Side-chain swaps in a nanobody against a bacterial DUF6504 domain-containing protein

Target, the DUF6504 domain-containing protein: MITEIDEPIKVGAVFGADCIGGKKIKPVWFAWKGRQYRIKEVTYTWTNKEGRAVIYYFSVTDSQNLYEIAYNTETMVWRLMAVEVEG

Starting nanobody (VHH): EVQLVESGGGLVQAGGSLRLFCAASGFAVRRVPMAWLRQAPGKRREWVAMIFRLGTKFYADSVKDRFTISRDNAKNTVSLQMNSLKPEDTAIYFCAAAEKPGDIDEDNFDHWGQGTQVTVSS

Co-folded model of the target and the binder:
Amino acid sequence: MITEIDEPIKVGAVFGADCIGGKKIKPVWFAWKGRQYRIKEVTYTWTNKEGRAVIYYFSVTDSQNLYEIAYNTETMVWRLMAVEVEG
Amino acid sequence: EVQLVESGGGLVQAGGSLRLFCAASGFAVRRVPMAWLRQAPGKRREWVAMIFRLGTKFYADSVKDRFTISRDNAKNTVSLQMNSLKPEDTAIYFCAAAEKPGDIDEDNFDHWGQGTQVTVSS
């Protein structure tokens, strides 16, 4: 079951030259609705523009669910875009 | 064997509409990012629209609010509804899939269709 969320979240990320998809940033956990989710794998990355802002997108999994999260490089705000729960 | 087959292209007057279809075999369209790209004569191929596994959709600024990408998981197809067409939309349109994990840009889709011609007359 896929649920559209589009909410701000907190994200722990690693910065550096070795990060994923040519980006200098790799998310490793996020917090949503009082729970922390460890990111086991980042499977896809994508970059898009919304107006003048460059947005990085990540498809991630915590071994149970799939998530799509986004990082606005201008505002430094992370958002949880959608979740797929087995069901 | 993976195949992508586009259809629905043709000649249309400016302001008109077309719907492109991409039939996939060898994998499920729901499982991977799917995209439409286009290449006009004398230009580089450019990204047009994408839909990620969880349904998040992205559009190039030039087509935003006029084009809609959609996915039919039961028929294993992806479509592109193109409204308010302009002569500058004239191009060969390609369906593409990113089956392998990684960063997605116009040069690293794993599977491509042969393309379908869209011509918009003024």
């Amino acid at each position: 079951m896929i649920t559209e969320i589009d909410e701000p979240i907190k994200v722990g990320a690693v910065f550096g030259a070795d990060c994923i998809g040519g980006k200098k940033i790799k998310p490793v956990w996020f917090a949503w609705k009082g729970r922390q989710y460890r990111i086991k794998e980042v499977t896809y990355t994508w970059t898009n523009k919304e107006g003048r802002a460059v947005i990085y997108y990540f498809s991630v999994t915590d071994s149970q669910n799939l998530y799509e999260i986004a990082y606005n490089t201008e505002t430094m705000v992370w958002r949880l875009m959608a979740v797929e729960v087995e069901g | 064997e993976v195949q992508l087959v586009e259809s629905g292209g043709g000649l249309v007057q400016a302001g008109g509409s077309l719907r492109l279809f991409c039939a996939a075999s060898g994998f499920a369209v729901r499982r991977v990012p799917m995209a439409w790209l286009r290449q006009a004569p004398g230009k580089r191929r450019e990204w047009v629209a994408m839909i990620f596994r969880l349904g998040t959709k992205f559009y190039a600024d030039s087509v935003k609010d006029r084009f809609t990408i959609s996915r039919d998981n039961a028929k294993n197809t992806v479509s592109l509804q193109m409204n308010s067409l302009k002569p500058e939309d004239t191009a060969i349109y390609f369906c593409a899939a990113a089956e392998k994990p990684g960063d997605i840009d116009e040069d690293n889709f794993d599977h491509w269709g042969q393309g379908t011609q869209v011509t918009v007359s003024s």

The site lies mainly on the target's β-strands. The binder's CDR3 pairs its backbone with target T43 to T45, CDR2 covers target W46, Y57 and a patch around L66 and A82, and CDR1 reaches target Y44 and E84. Numbering is sequential along each chain and follows no antibody scheme. All structures and binding changes here are computed from modelled interfaces, and none is measured. Each mutant is made from the template, the best design so far.

V32->T + F52->A changes a CDR1 valine that grazes target Y44 and a CDR2 phenylalanine resting on target W46. The mutant is predicted to bind more avidly than the starting design and becomes the template. T32 has no lasting contact, while A52 still meets W46. Binder R31 settles against target L66 and replaces binder R53 in a salt bridge to target E84, and R53 hydrogen-bonds to target T43. Removing the ring may let the loops reseat, though neither swap is tested alone.

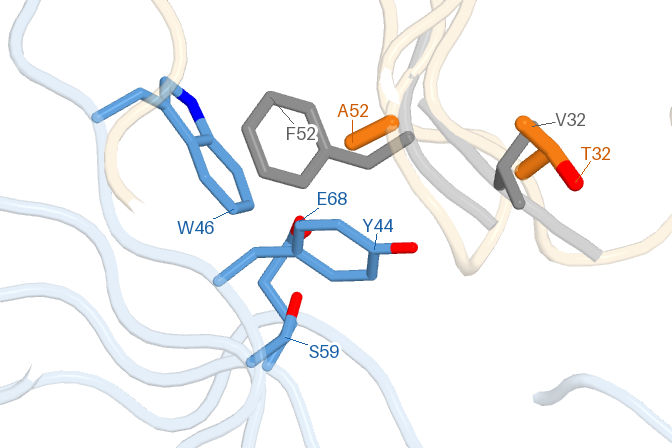
F52->A and V32->T, with old side chains gray, new ones orange, and target Y44, W46, S59 and E68 blue. These views use one predicted model apiece and draw its polar contacts as dashes; only those that persist from model to model count as bonds in the text.

R30->Q + R31->F replaces two CDR1 arginines that pair with target E84, the second also touching target L66. The predicted effect is a probable impairment. Neither new residue holds a contact, and binder R53 loses target T43 and Y44. Removing both positive charges beside the glutamate is the likely cost.

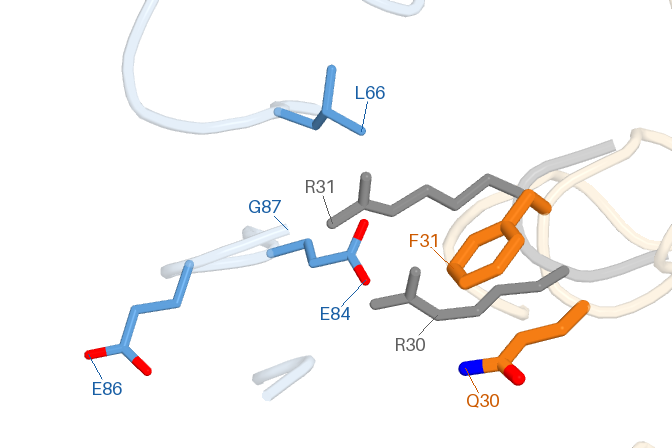
R30->Q and R31->F with target L66, E84, E86 and G87.

F58->V shrinks a CDR2 side chain lying against target W46, N48 and Y57. The swap is predicted to make the binder bind better, and it joins the template. Valine keeps the same partners, while binder T56 gains packing against target Y57 and M81 and a backbone hydrogen bond to target E68. Some contacts with target L66 and T43 lapse. The smaller hydrophobic group probably lets CDR2 lie closer to the sheet.

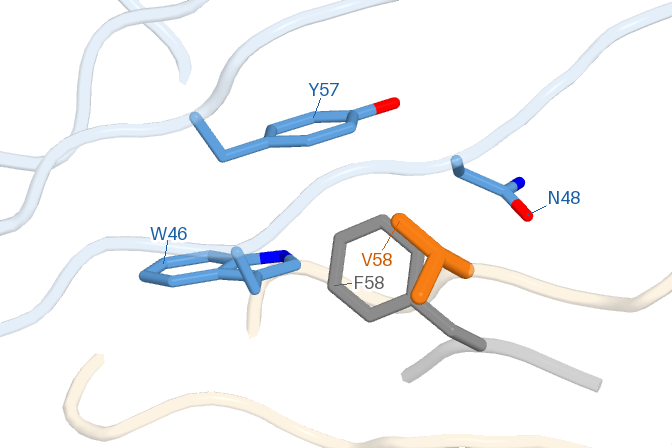
F58->V with target W46, N48 and Y57.

A52->N + E99->F changes the alanine on target W46 and a CDR3 glutamate with a backbone hydrogen bond to target Y44. This mutant is expected to bind far less avidly than the template. No reliable bound arrangement emerges, so there are no contacts to interpret. Either an amide beside the tryptophan or a new ring in CDR3 could be responsible.

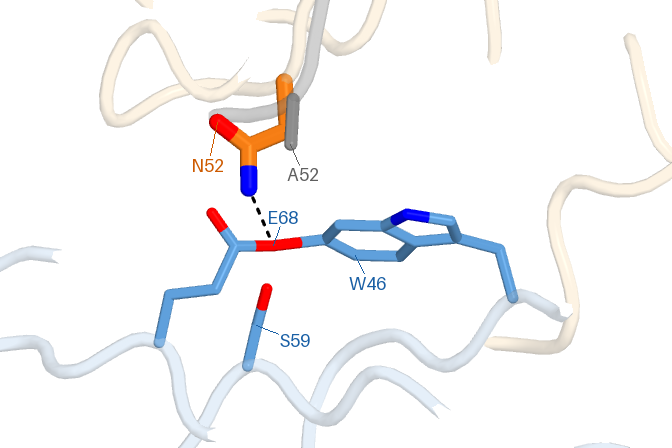
A52->N with target W46, S59 and E68.

Y59->R + P101->Y alters a CDR2 tyrosine with a backbone hydrogen bond to target N48 and a CDR3 proline that skims target T43 and Y44. The prediction is a probable wash, and the template stays. R59 keeps the bond, as suits a main-chain interaction. Y101 lies more fully against T43 and Y44, without evident net benefit.

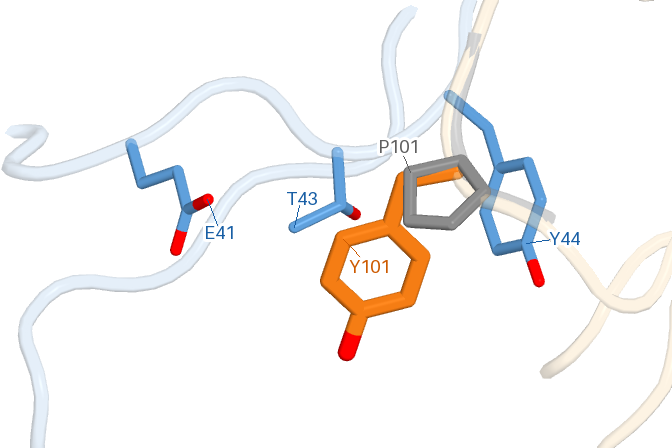
P101->Y with target E41, T43 and Y44.

G55->P stiffens CDR2 at a glycine in marginal contact with target E68. In the model, this makes the binder bind worse. Proline reaches target I2 and E4, and a few contacts form elsewhere, but binder framework residues D61 and K64 lose their packing and salt bridge, respectively, with target E50. The constrained backbone may tilt the binder away from that end of the site.

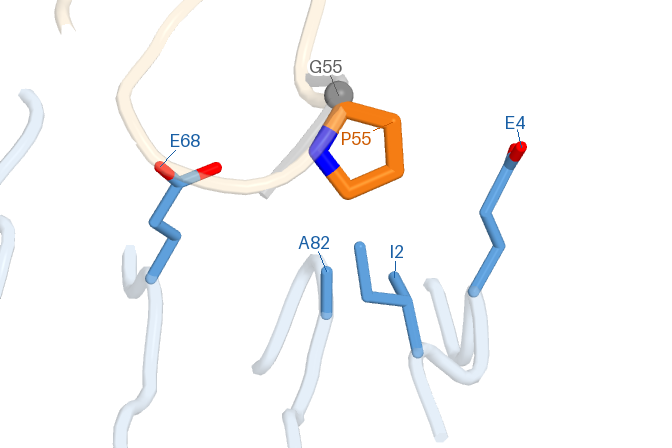
G55->P with target I2, E4, E68 and A82.

R31->D + A52->S reverses a charge paired with target E84 and adds a hydroxyl to the alanine on target W46. The mutant is predicted to bind less avidly than the template. D31 holds no contact, and binder R53 takes up E84. S52 stays on W46 and hydrogen-bonds to target E68, but binder R53 and T56 lose their backbone bonds to E68, and T56 leaves target M81. Charge repulsion or competition for E68 could explain the result.

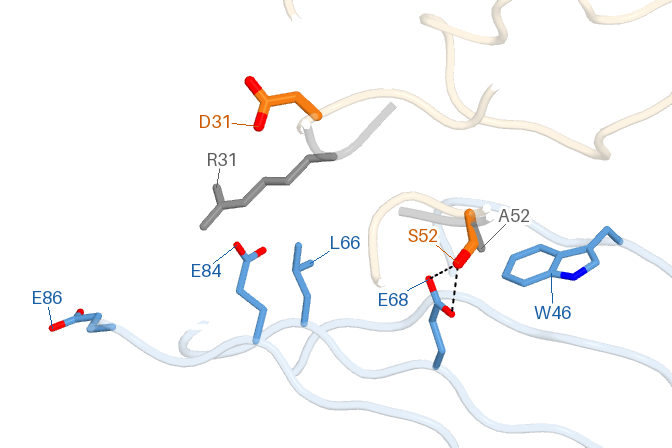
R31->D and A52->S with target W46, L66, E68 and E84.

R53->Q + T56->S changes two CDR2 residues that hydrogen-bond to target E68. The arginine also leans on target L66, and the threonine on target Y57 and M81. The computed verdict is a probable impairment. Q53 shifts to target Y44, S56 keeps only a hydrogen bond to E68, and binder V58 and Y59 lose contacts too. The arginine's long stem, the threonine's methyl or both may help seat the loop.

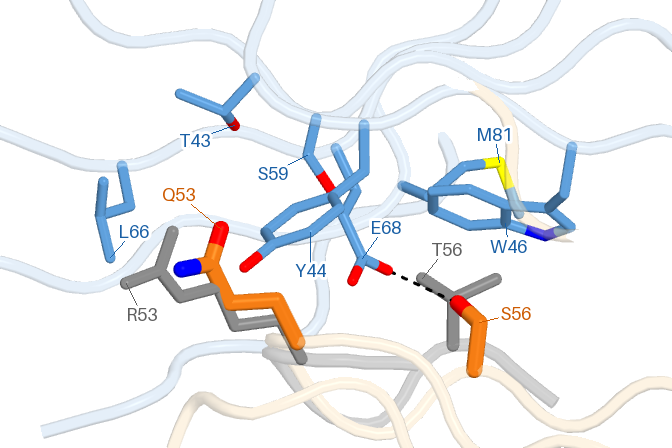
R53->Q and T56->S with target Y44, L66, E68 and M81.

A52->K + T56->Y enlarges both the alanine against target W46 and the threonine against target Y57, E68 and M81. Together the swaps are expected to make the binder bind far worse. The model cannot place it with confidence. Crowding under CDR2, or burial of the lysine's charge, is a plausible cause.

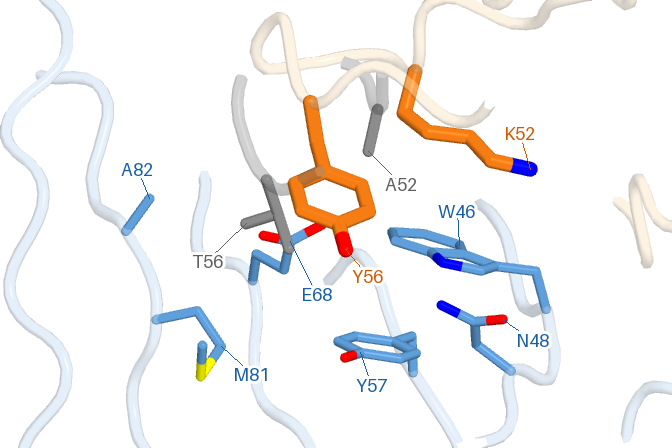
A52->K and T56->Y with target W46, Y57, E68 and M81.

R30->S + D103->E changes a CDR1 arginine that by now only brushes target E84, along with a CDR3 aspartate that touches target G21, pairs with target K23 and hydrogen-bonds to target T45. The mutant is predicted to bind more avidly, and both swaps enter the template. S30 has no stable partner, and E103 retains only the T45 bond. These contacts do not explain the gain.

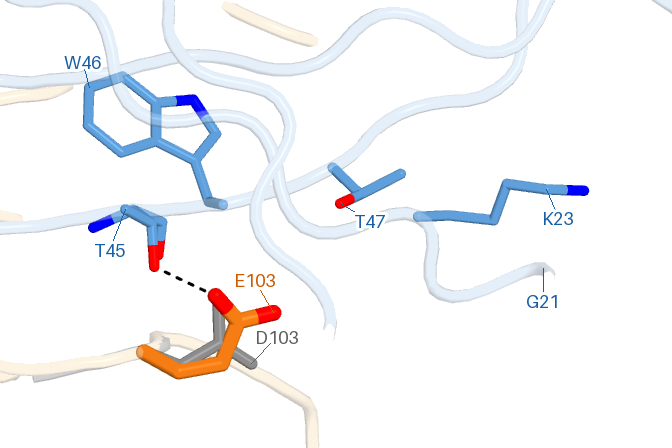
D103->E with target G21, K23 and T45.

P33->G + G102->Y replaces the CDR1 proline on target Y44 and the CDR3 glycine whose backbone pairs with those of target T43 and T45. The prediction is a probable large impairment. No dependable complex is found. Losing proline may loosen CDR1, and tyrosine may disturb the backbone pairing, but their effects cannot be separated.

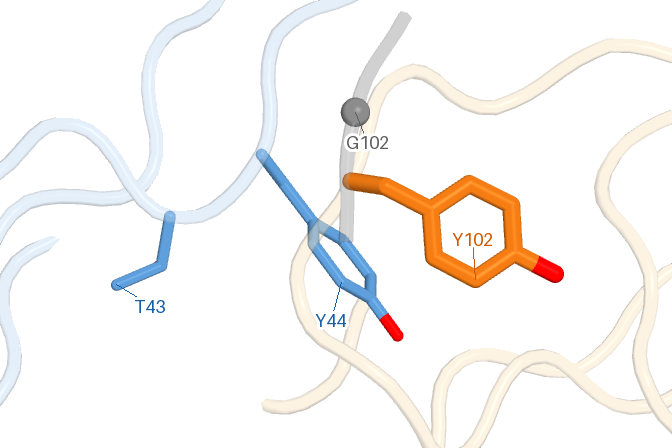
G102->Y with target T43 and Y44.

R31->N + V58->F changes an arginine now at the fringe of target E84 and restores the ring where valine meets target W46, N48 and Y57. The pair is predicted to make the binder bind far worse. N31 finds no steady partner. F58 touches the same residues as valine, but binder T56 loses target Y57, M81 and its backbone bond to target E68. This undoes contacts that arrived with F58->V, casting suspicion on the ring.

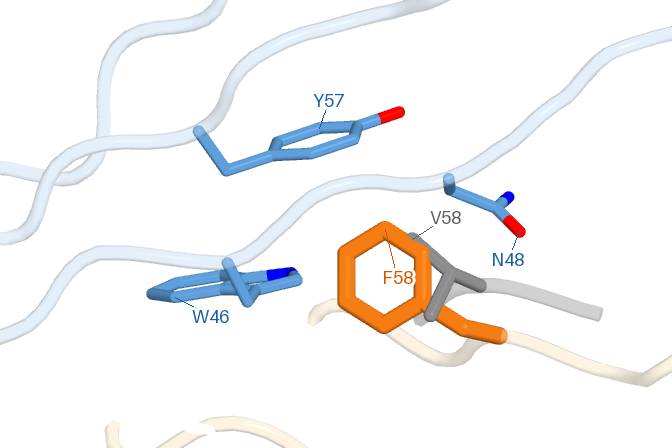
V58->F with target W46, N48 and Y57.

L54->N changes the CDR2 leucine nested among target I2, L66, Y67, E68, A82, V83 and E84, which also has a backbone hydrogen bond to E68. The mutant is expected to bind far less avidly than the template. Its position on the target is unresolved. Asparagine is close to leucine in size, which suggests that this largely nonpolar pocket poorly accommodates an amide.

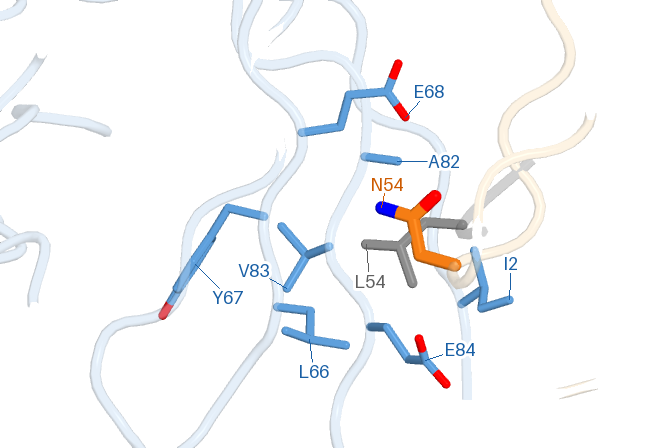
L54->N with target I2, L66, Y67, E68, A82, V83 and E84.

L54->W puts a large aromatic group in place of the same leucine, between target I2, L66 and A82. The modelled effect is a probable severe impairment. Again there is no trustworthy bound structure. Hydrophobicity alone seems insufficient, and the indole is probably too big for the pocket.

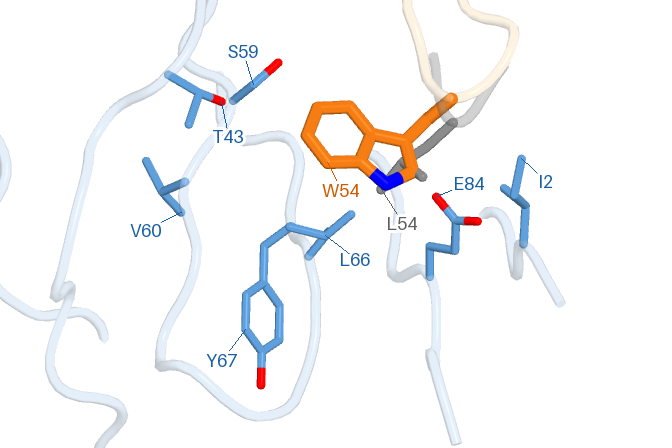
L54->W with target I2, V60, L66, Y67 and E84.

A52->L enlarges the alanine on target W46 while keeping it nonpolar. The swap is computed to make the binder bind far worse. Leucine leaves W46 for target Y57 and E68, while binder framework W47 comes against target W46 and N48. The branched chain apparently cannot sit where the methyl does, and the interface shifts.

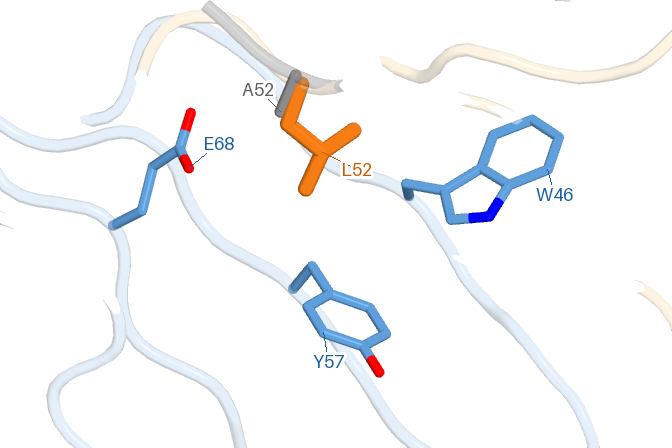
A52->L with target W46, Y57 and E68.

V58->F, this time alone, replaces the valine against target W46, N48 and Y57. The mutant is predicted to bind far less avidly than the template. Phenylalanine keeps those partners, and binder T56 again loses target Y57, M81 and the backbone bond to target E68. The ring is thus enough for a large loss without R31->N, probably because it props the neighbouring part of CDR2 off the sheet.

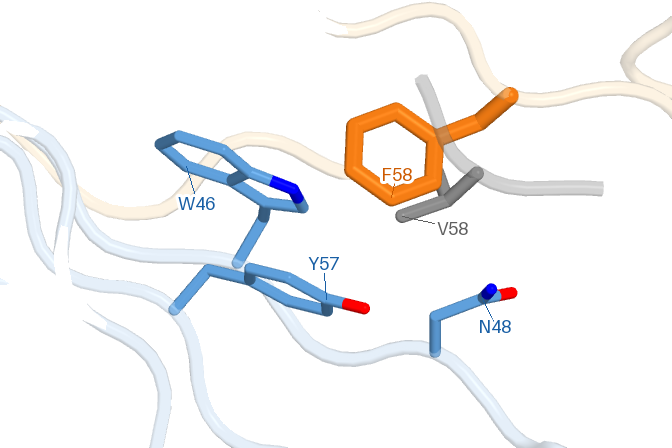
V58->F beside target W46, N48 and Y57.

V58->D + Y59->T puts a charge at the valine on target W46, N48 and Y57, and shortens the tyrosine that has a backbone bond to N48. The forecast is a probable large impairment. D58 hydrogen-bonds to N48 and still touches Y57, but gives up W46, which binder W47 now meets. T59 hardly reaches N48. A carboxylate likely suits this aromatic surface poorly, though the lost backbone bond may also matter.

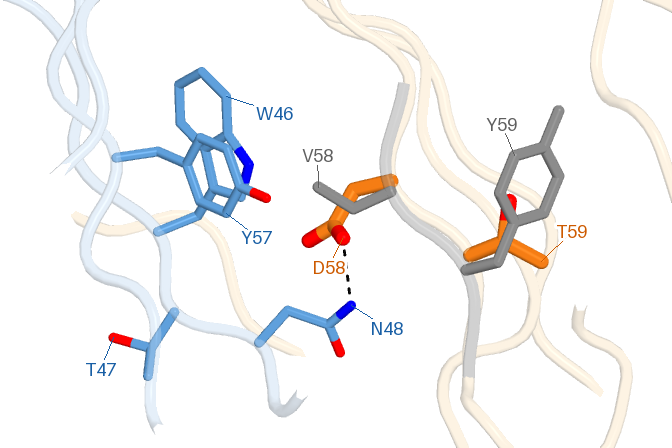
V58->D and Y59->T with target W46, T47, N48 and Y57.

L54->M + G102->L changes the leucine in the pocket around target L66 and the glycine paired with target T43 and T45. The swaps are predicted to make the binder bind far worse. Methionine meets the same pocket residues, but binder positions 53, 54 and 56 all lose their backbone bonds to target E68, and T56 leaves target M81. L102 reaches target I20 and keeps the T45 bond but loses the one to T43. Disturbed backbone bonding in either loop could account for the loss.

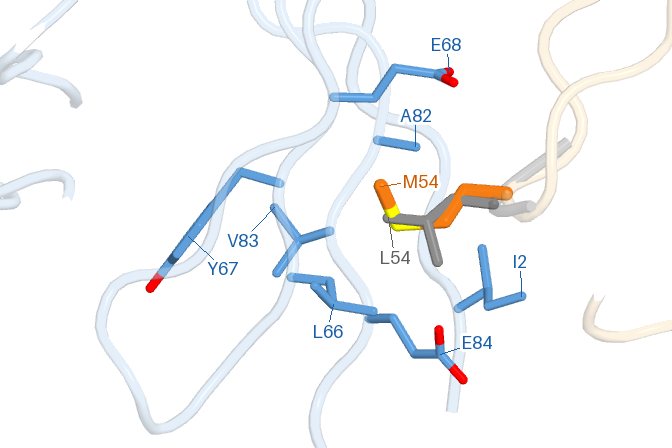
L54->M with target I2, L66, Y67, E68, A82, V83 and E84.

A52->M replaces the methyl on target W46 with a long, flexible side chain. The mutant is expected to bind far less avidly than the template. Methionine turns to target Y57, while binder W47 and F109 move onto target W46. As with leucine, a larger group seems to rearrange the interface. The starting phenylalanine does touch W46, so shape and surrounding residues probably matter as well as size.

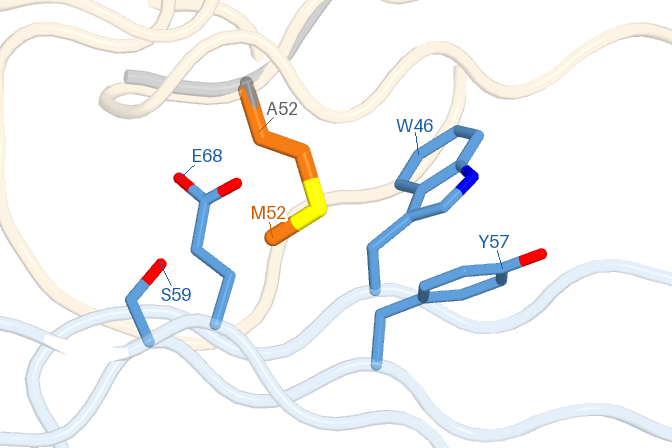
A52->M with target W46, Y57, S59 and E68.

The best design carries R30->S + V32->T + F52->A + F58->V + D103->E. It is predicted to bind far better than the start, and its interface is modelled with confidence.

Final sequence: EVQLVESGGGLVQAGGSLRLFCAASGFAVSRTPMAWLRQAPGKRREWVAMIARLGTKVYADSVKDRFTISRDNAKNTVSLQMNSLKPEDTAIYFCAAAEKPGEIDEDNFDHWGQGTQVTVSS

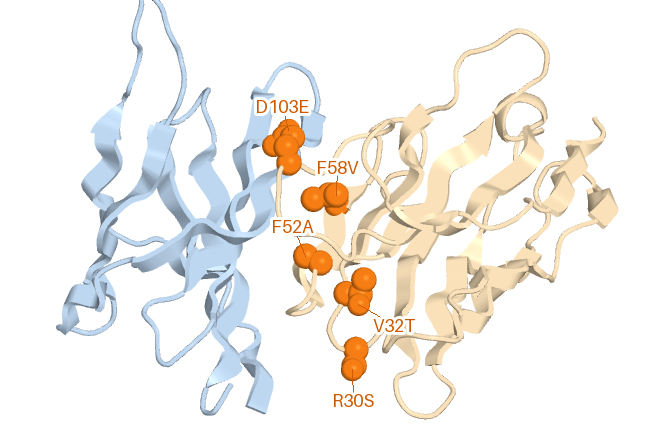
The final complex, with the target pale blue, the binder pale orange, and side chains that differ from the start as orange spheres.

Against this target, the predictions favor a CDR2 that lies close to the sheet. That means leucine at binder position 54 in the pocket around target L66 and A82, alanine at 52 against target W46, and a compact nonpolar valine at 58. Binder R53 and T56, whose individual contributions are not isolated, are best kept for their packing and backbone bonds to target E68. The favored design also retains binder P33 on target Y44, binder G102 and I104 paired with the strand at target T45, and binder D61 and K64 at target E50. Serine at binder position 30 and glutamate at 103 are favored as a pair, and 59 and 101 tolerate the joint change tried.

The predictions argue against asparagine or tryptophan at binder position 54, leucine or methionine at 52, phenylalanine at 58 and proline at 55. On the weaker evidence of paired swaps, they also discourage polar residues at 52, an acid at 58, bulk at 102 and removal of binder R31. A new side-chain contact tends not to help when it comes at the expense of the backbone hydrogen bonds that hold the loops to the target.